# Editing a minibinder against a CopG family transcriptional regulator

The target is a CopG family transcriptional regulator from Methanosarcina.

Target sequence: MGEAIEYVKIPRKTFEPISDMVKVGLYKDEQEALKRLVHDQAEQKIDYYGKKVAEMEKKYDTDFSAFEKRIQSRVGEEDFEEWDDFIIWESYVTASRYWEKFL

Starting binder sequence: MSELEKILEEAARELPPEQARLLKQVPLDKLHEVYIQLYPEARKKVEKEPGGDFPEKARKAVRVAFRAYLIELAEELEERRRAAQ

Predicted starting complex, target first:
């Protein structure tokens, strides 16, 4: 690995908890600690949103694609619960994809 | 266009120009994360207000949630710009 490494500056007090975790042996070094923490947060978010998607799939007995078509085919019909659920369901799917970038 | 994007376009017309401009710079995936985090509490507050129908209350709740986020984001970006010197 002879490639140049790029660095960023972080205030020491902000970074101190990371360094402390390394000192007590929770992680091999600070690079490992940062990777694991980001990865673990991403996994937790993906798991959470996946459970929320599953709850919506059970509630409406369909997947999001079919639900979206159902909602969009309605003219002048407003079921506030379904509208609220449609937006939050779309958001769970999209936010899960956002967090996948950090794995 | 996602439904959240449609709502945010309508809300942006009622935001200060600086916030509206900043909102357009946020990646769509991040907008959904912010919505999930902030909309429920904003919705609870707006639901307590008398009058208005569901679409108006939903749009107001989105504005309330995103205004706070945009203020914090603007401060963060200014901090990054200073630190890059």
């Amino acid at each position: 690995m002879g490639e140049a490494i790029e660095y960023v500056k972080i205030p020491r007090k902000t970074f101190e908890p990371i360094s402390d975790m390394v000192k007590v042996g929770l992680y091999k070094d600070e690079q490992e600690a940062l990777k694991r923490l980001v990865h673990d947060q991403a996994e937790q978010k993906i798991d959470y949103y996946g459970k929320k998607v599953a709850e919506m799939e059970k509630k409406y007995d369909t997947d999001f694609s079919a639900f979206e078509k159902r909602i969009q085919s309605r003219v002048g019909e407003e079921d506030f619960e379904e509208w609220d659920d449609f937006i939050i369901w779309e958001s769970y799917v999209t936010a899960s994809r956002y967090w996948e970038k950090f794995l | 266009m996602s439904e959240l994007e449609k709502i945010l376009e309508e809300a942006a017309r009622e935001l200060p120009p600086e916030q509206a401009r900043l909102l357009k710079q946020v990646p769509l995936d991040k907008l959904h994360e912010v919505y999930i985090q902030l909309y429920p509490e904003a919705r609870k507050k707006v639901e307590k207000e008398p009058g208005g129908d569901f679409p108006e209350k939903a749009r107001k709740a989105v504005r309330v949630a995103f205004r706070a986020y945009l203020i914090e984001l603007a401060e963060e970006l200014e901090e990054r710009r200073r630190a890059a010197q």

All structures here are computer models, and all effects on binding are predicted from them rather than measured.

1. Could you say whether Ala58Ile is a favourable change to the binder? No, it is predicted to be unfavourable. Ala58, in the binder's fourth helix, only grazes the target's Trp83, and with isoleucine there the binder finds no reliable placement. A branched side chain may be too bulky for this spot. The starting design remains the parent, the best design so far.

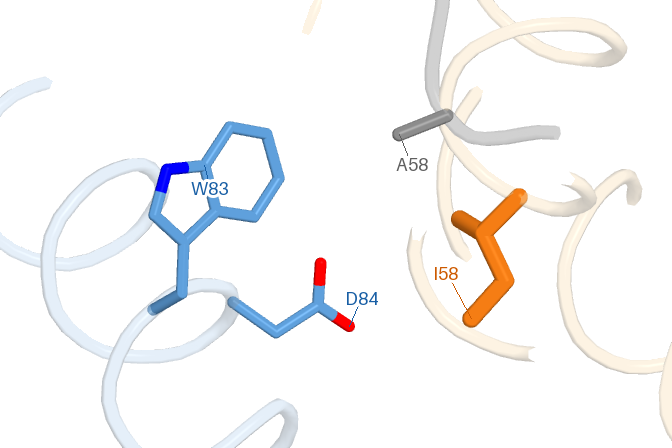
Ala58Ile is laid onto the parent's pose near target Trp83 and Asp84, with the old side chain gray, the new one orange and target residues blue. Only one of the repeated predictions is pictured each time, with dashes for its possible hydrogen bonds; some don't hold up in repeat predictions, and the text doesn't count them.

2. Is the Asp29Glu + His32Phe mutant expected to bind less well than the parent? Yes, weaker binding is predicted, so neither edit is kept. In the binder's third helix, Asp29 rests against target Tyr98, while His32 hydrogen-bonds to target Ser91 and touches Thr94. Glutamate lengthens one side chain and phenylalanine removes the other's hydrogen-bonding groups, but the mutant's model is too uncertain to blame either.

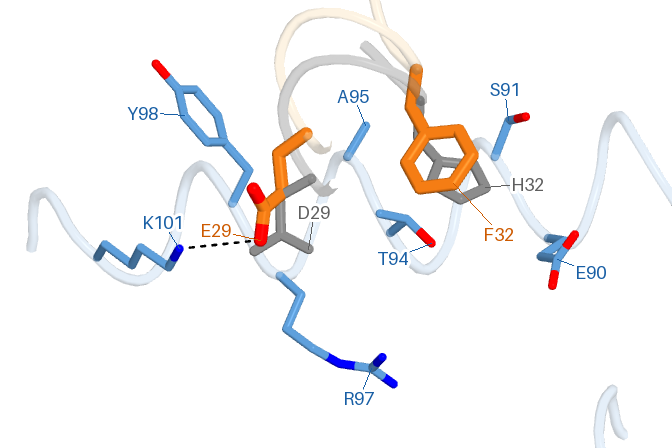
Asp29Glu + His32Phe is shown with target residues including Ser91, Thr94 and Tyr98.

3. What happens to binding in the Ala12Leu + His32Met mutant? It is predicted to go up, and this mutant becomes the parent. Binder position 12, in the first helix, has no lasting target contact before or after. Met32 still lies against target Ser91, without histidine's hydrogen bond or its contact with Thr94. The binder's Ser2 and Glu5 now engage that threonine, while its Phe54 leaves target Trp83. The gain cannot be assigned to either edit alone.

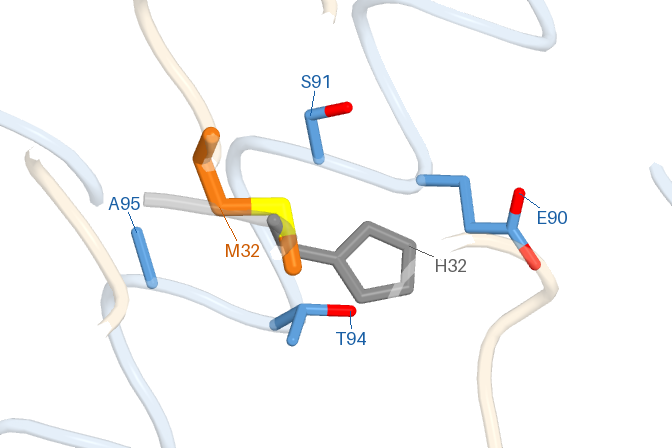
His32Met is shown with target Glu90, Ser91, Thr94 and Ala95.

4. Can you tell me if Pro55Thr compromises binding? Yes, predicted binding suffers badly, so the parent stays. Pro55, early in the binder's fourth helix, only brushes target Trp83, yet the mutant has no dependable fit. So slight a contact does not explain so large a loss.

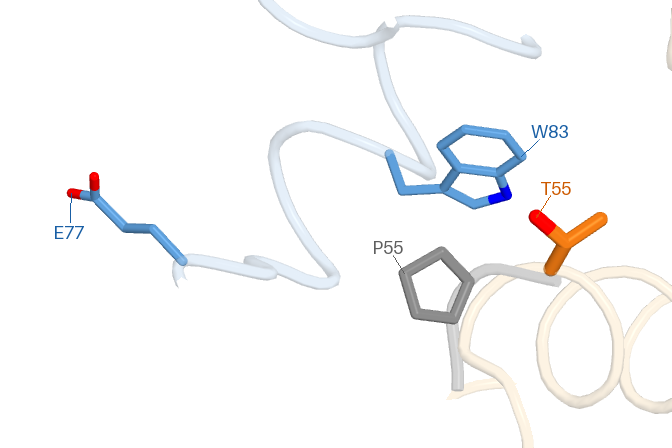
Pro55Thr is shown with target Glu77 and Trp83.

5. Is Glu3Ala + Leu28His a favourable change? No, it is computed to be highly unfavourable and is dropped. Glu3, in the binder's first helix, scarcely reaches target Glu90, whereas Leu28, in its third, nestles against target Thr94 and Tyr98. No clear binding arrangement emerges for the mutant. Replacing a hydrophobic contact with a more polar ring is a plausible cause, though the edits are not separated.

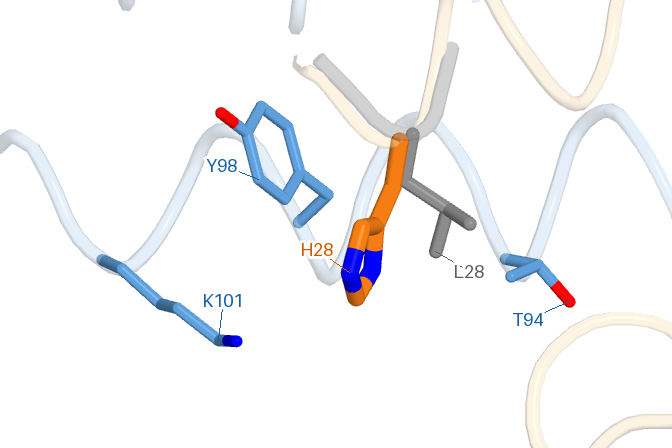
Leu28His is shown with target Thr94, Tyr98 and Lys101.

6. Would the Ile36Tyr mutant be expected to bind less well than the parent? Yes, much weaker binding is predicted, and isoleucine is kept. Ile36, in the binder's third helix, sits against target Ser91, and the tyrosine mutant cannot be placed with confidence. Its long ring probably needs more room than the facing helices leave.

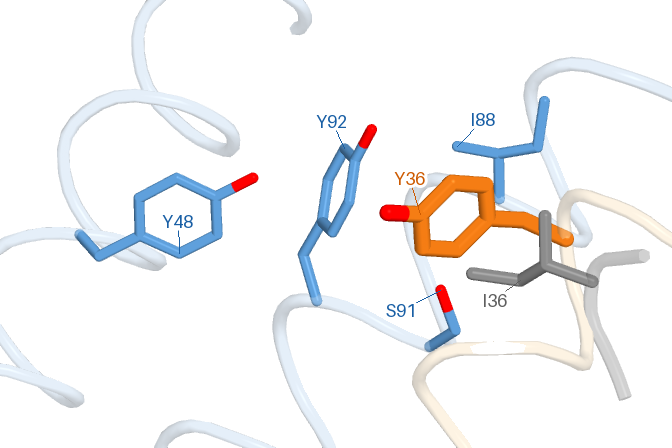
Ile36Tyr is shown with target Tyr48, Ile88, Ser91 and Tyr92.

7. What does Met32Ala do to binding? Predicted binding rises sharply, making this the new parent. Alanine keeps the third helix's contact with target Ser91. The binder's Leu4 now also meets that serine, and its Glu33 hydrogen-bonds to target Tyr49. Binder Asp29 trades a salt bridge with target Lys45 for contact with Tyr98. The small methyl group probably lets the surrounding surfaces settle together more snugly.

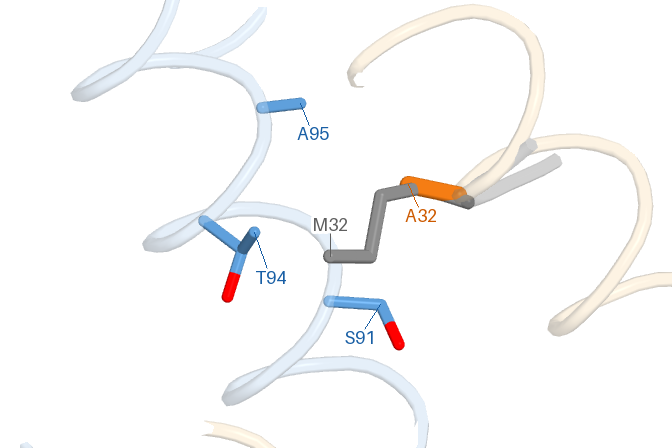
Met32Ala is shown with target Ser91, Thr94 and Ala95.

8. Does the Pro27Met + Phe54Met mutant bind better or worse than the parent? Far worse, by prediction, so neither edit is kept. The binder's loop residue Pro27 leans on target Tyr98, and its fourth-helix Phe54 on target Phe80. The mutant has no convincing bound structure. Both edits exchange a ring for a flexible chain, which may suit these aromatic partners less well.

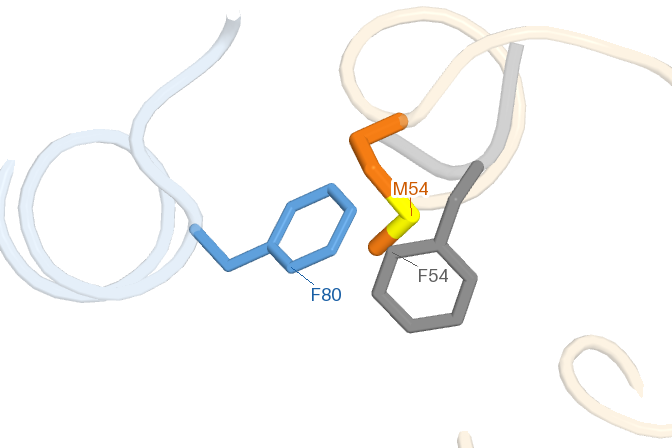
Phe54Met is laid onto the parent's pose beside target Phe80.

9. Does Glu3Gln + Pro55Val compromise binding? Yes, a severe loss is predicted, and the parent stands. Binder Glu3 still only skims target Glu90, but in this parent Pro55 is tucked against target Glu78, Phe80 and Trp83. The mutant's placement is uncertain. Valine, branched like threonine, may fit poorly there, although the glutamine could contribute.

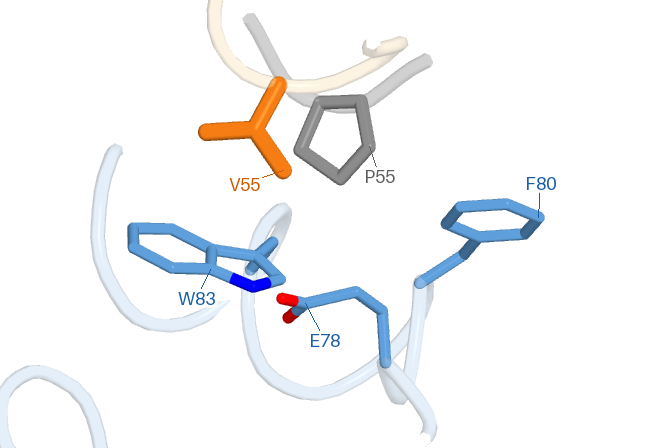
Pro55Val is laid onto the parent's pose near target Glu78, Phe80 and Trp83.

10. Could you say whether Pro55Met is favourable? No, it is modelled as strongly unfavourable and is set aside. Proline's contacts with target Glu78, Phe80 and Trp83 give way to an ill-defined complex. Methionine is unbranched, which suggests that the trouble at this position is limited room rather than branching alone.

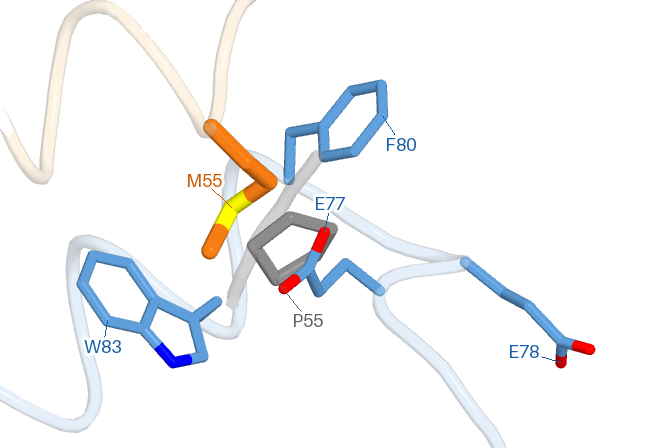
Pro55Met is shown with target Glu77, Glu78, Phe80 and Trp83.

11. Is Leu28Glu + Asp29Glu expected to bind less well than the parent? Yes, far weaker binding is predicted, and both edits are discarded. Binder Leu28 touches target Thr94 and Tyr98. Its neighbour Asp29 hydrogen-bonds to target Tyr49 and Trp99 and lies against Ala95 and Tyr98. The mutant gives no trustworthy contacts, but a charge in leucine's hydrophobic niche, an overlong acid next door, or both could explain the loss.

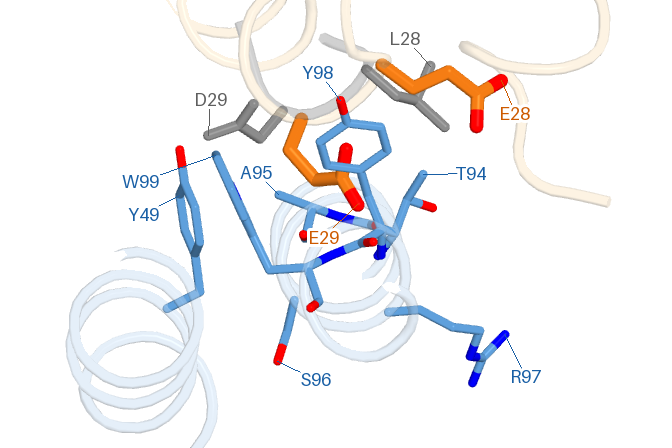
Leu28Glu + Asp29Glu is laid onto the parent's pose near target residues including Tyr49, Thr94, Tyr98 and Trp99.

12. What happens to binding with Asp29Val? It is predicted to fall steeply, so aspartate stays. Valine's side chain cannot accept hydrogen bonds from target Tyr49 and Trp99, and the binder loses its well-defined position. This single edit suggests that those polar contacts matter, even among aromatic rings.

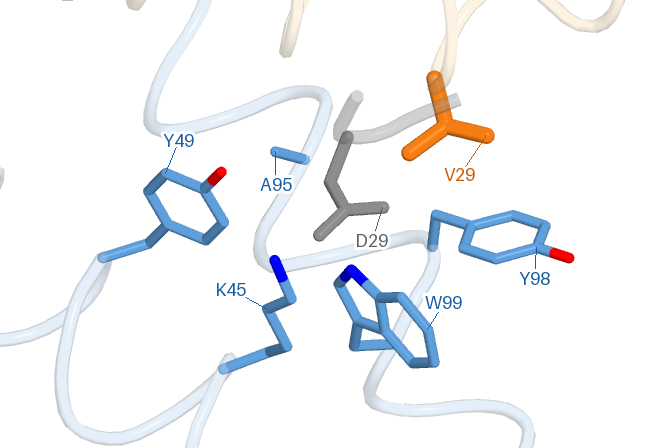
Asp29Val is shown with target Lys45, Tyr49, Ala95, Tyr98 and Trp99.

13. Does Pro27Gln + Phe54Ile bind better or worse than the parent? Much worse in the prediction, leaving the parent unchanged. The binder again gives up the rings that meet target Tyr98 and Phe80, and no reliable interface forms in the model. At least one ring seems important, but paired edits cannot show which.

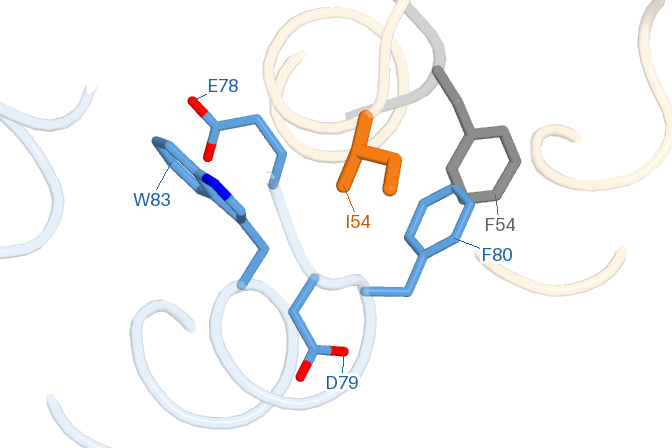
Phe54Ile is shown with target Glu78, Asp79, Phe80 and Trp83.

14. Can you tell me if Asp29Lys + Phe54Val compromises binding? Yes, computed binding drops heavily, and neither edit carries forward. Lysine cannot accept aspartate's hydrogen bonds from target Tyr49 and Trp99, and may be repelled by target Lys45. Valine offers target Phe80 less surface than phenylalanine does. With no credible placement for the mutant, either or both could be responsible.

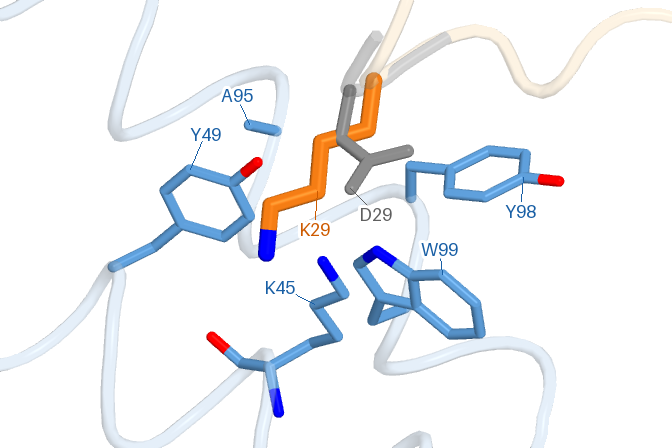
Asp29Lys is laid onto the parent's pose near target Lys45, Tyr49, Ala95, Tyr98 and Trp99.

15. Is Glu3Asp + Leu4Phe a favourable change? It is predicted to be about neutral, so the parent is retained. In the binder's first helix, Asp3 grazes target Ile87 as well as Glu90, and Phe4 adds target Thr94 to leucine's contact with Ser91. However, binder Ser2 and Leu28 lose that threonine, binder Asp29 loses target Tyr98, and binder Asp53 nears the target's like-charged Glu78. The gains and losses may cancel.

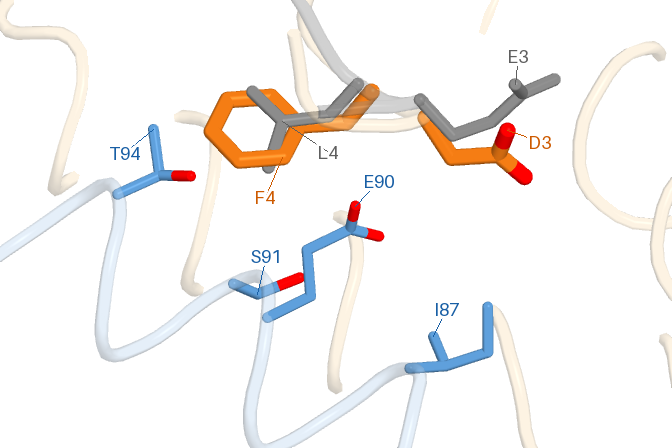
Glu3Asp + Leu4Phe is shown with target Ile87, Glu90, Ser91 and Thr94.

16. Would the Pro55Gly + Glu56Lys mutant be expected to bind less well than the parent? No, better binding is predicted, and both edits are kept. Proline's packing against target Glu78, Phe80 and Trp83 is replaced by backbone hydrogen bonds from binder Gly55 and Phe54 to that glutamate. Binder Glu47 also reaches target Phe80, although binder Asp53 comes close to the target's acidic Glu78. Glycine may help by offering a backbone NH, which proline lacks, without any bulk. Binder position 56 has no steady target contact in either form, but its charge reversal could also help near this acidic patch.

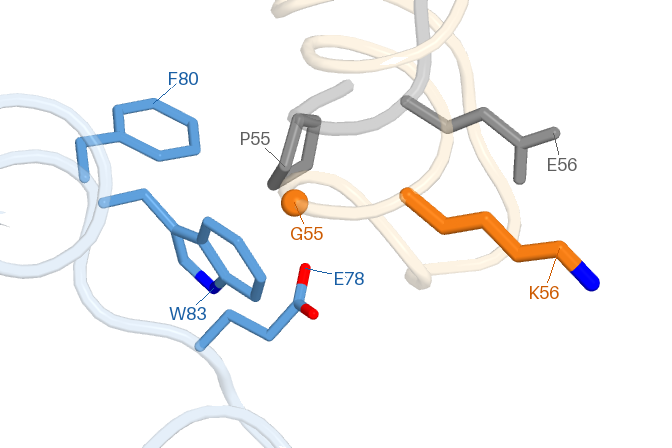
Pro55Gly + Glu56Lys is shown with target Glu78, Phe80 and Trp83.

The best design of the series carries Ala12Leu + His32Ala + Pro55Gly + Glu56Lys relative to the start. It is predicted to bind far better than the start, and its interface is modelled with confidence.

Final binder sequence: MSELEKILEEALRELPPEQARLLKQVPLDKLAEVYIQLYPEARKKVEKEPGGDFGKKARKAVRVAFRAYLIELAEELEERRRAAQ

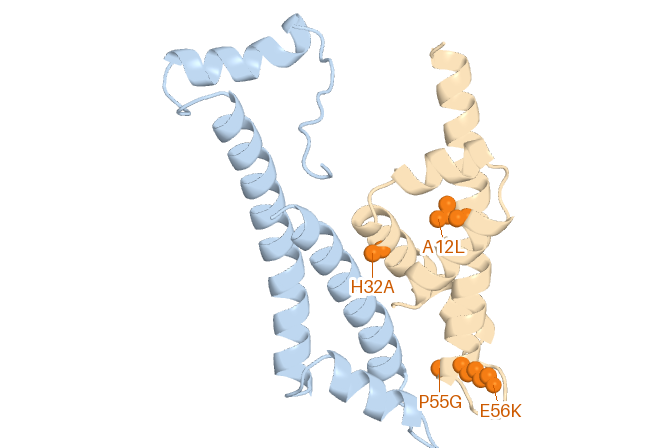
The final complex is shown with the target pale blue, the binder pale orange and the side chains that differ from the start as orange spheres.

What does this target want from a binder? The predictions favour a third helix that fits closely against the target's helical surface, with a small alanine at binder position 32 facing target Ser91, and Ile36 against target Ile88, Ser91 and Tyr92. At one end, they favour the short, acidic Asp29 for hydrogen bonds to target Tyr49 and Trp99, with the binder's nonpolar Pro27 and Leu28 against target Tyr98. At the other, binder Tyr39 and Arg43 make polar contacts with target Asp84, though neither is varied here.

In the binder's fourth helix, the predictions favour aromatic Phe54 against target Phe80 and Trp83, followed by Gly55 and Lys56, with the backbone bonding to target Glu78. The support for the binder's Pro27, Leu28, Phe54, Gly55 and Lys56 comes only from paired edits. The clearest things to avoid are added bulk at binder positions 36 and 58, threonine or methionine at 55, and loss of the hydrogen-bonding aspartate at 29.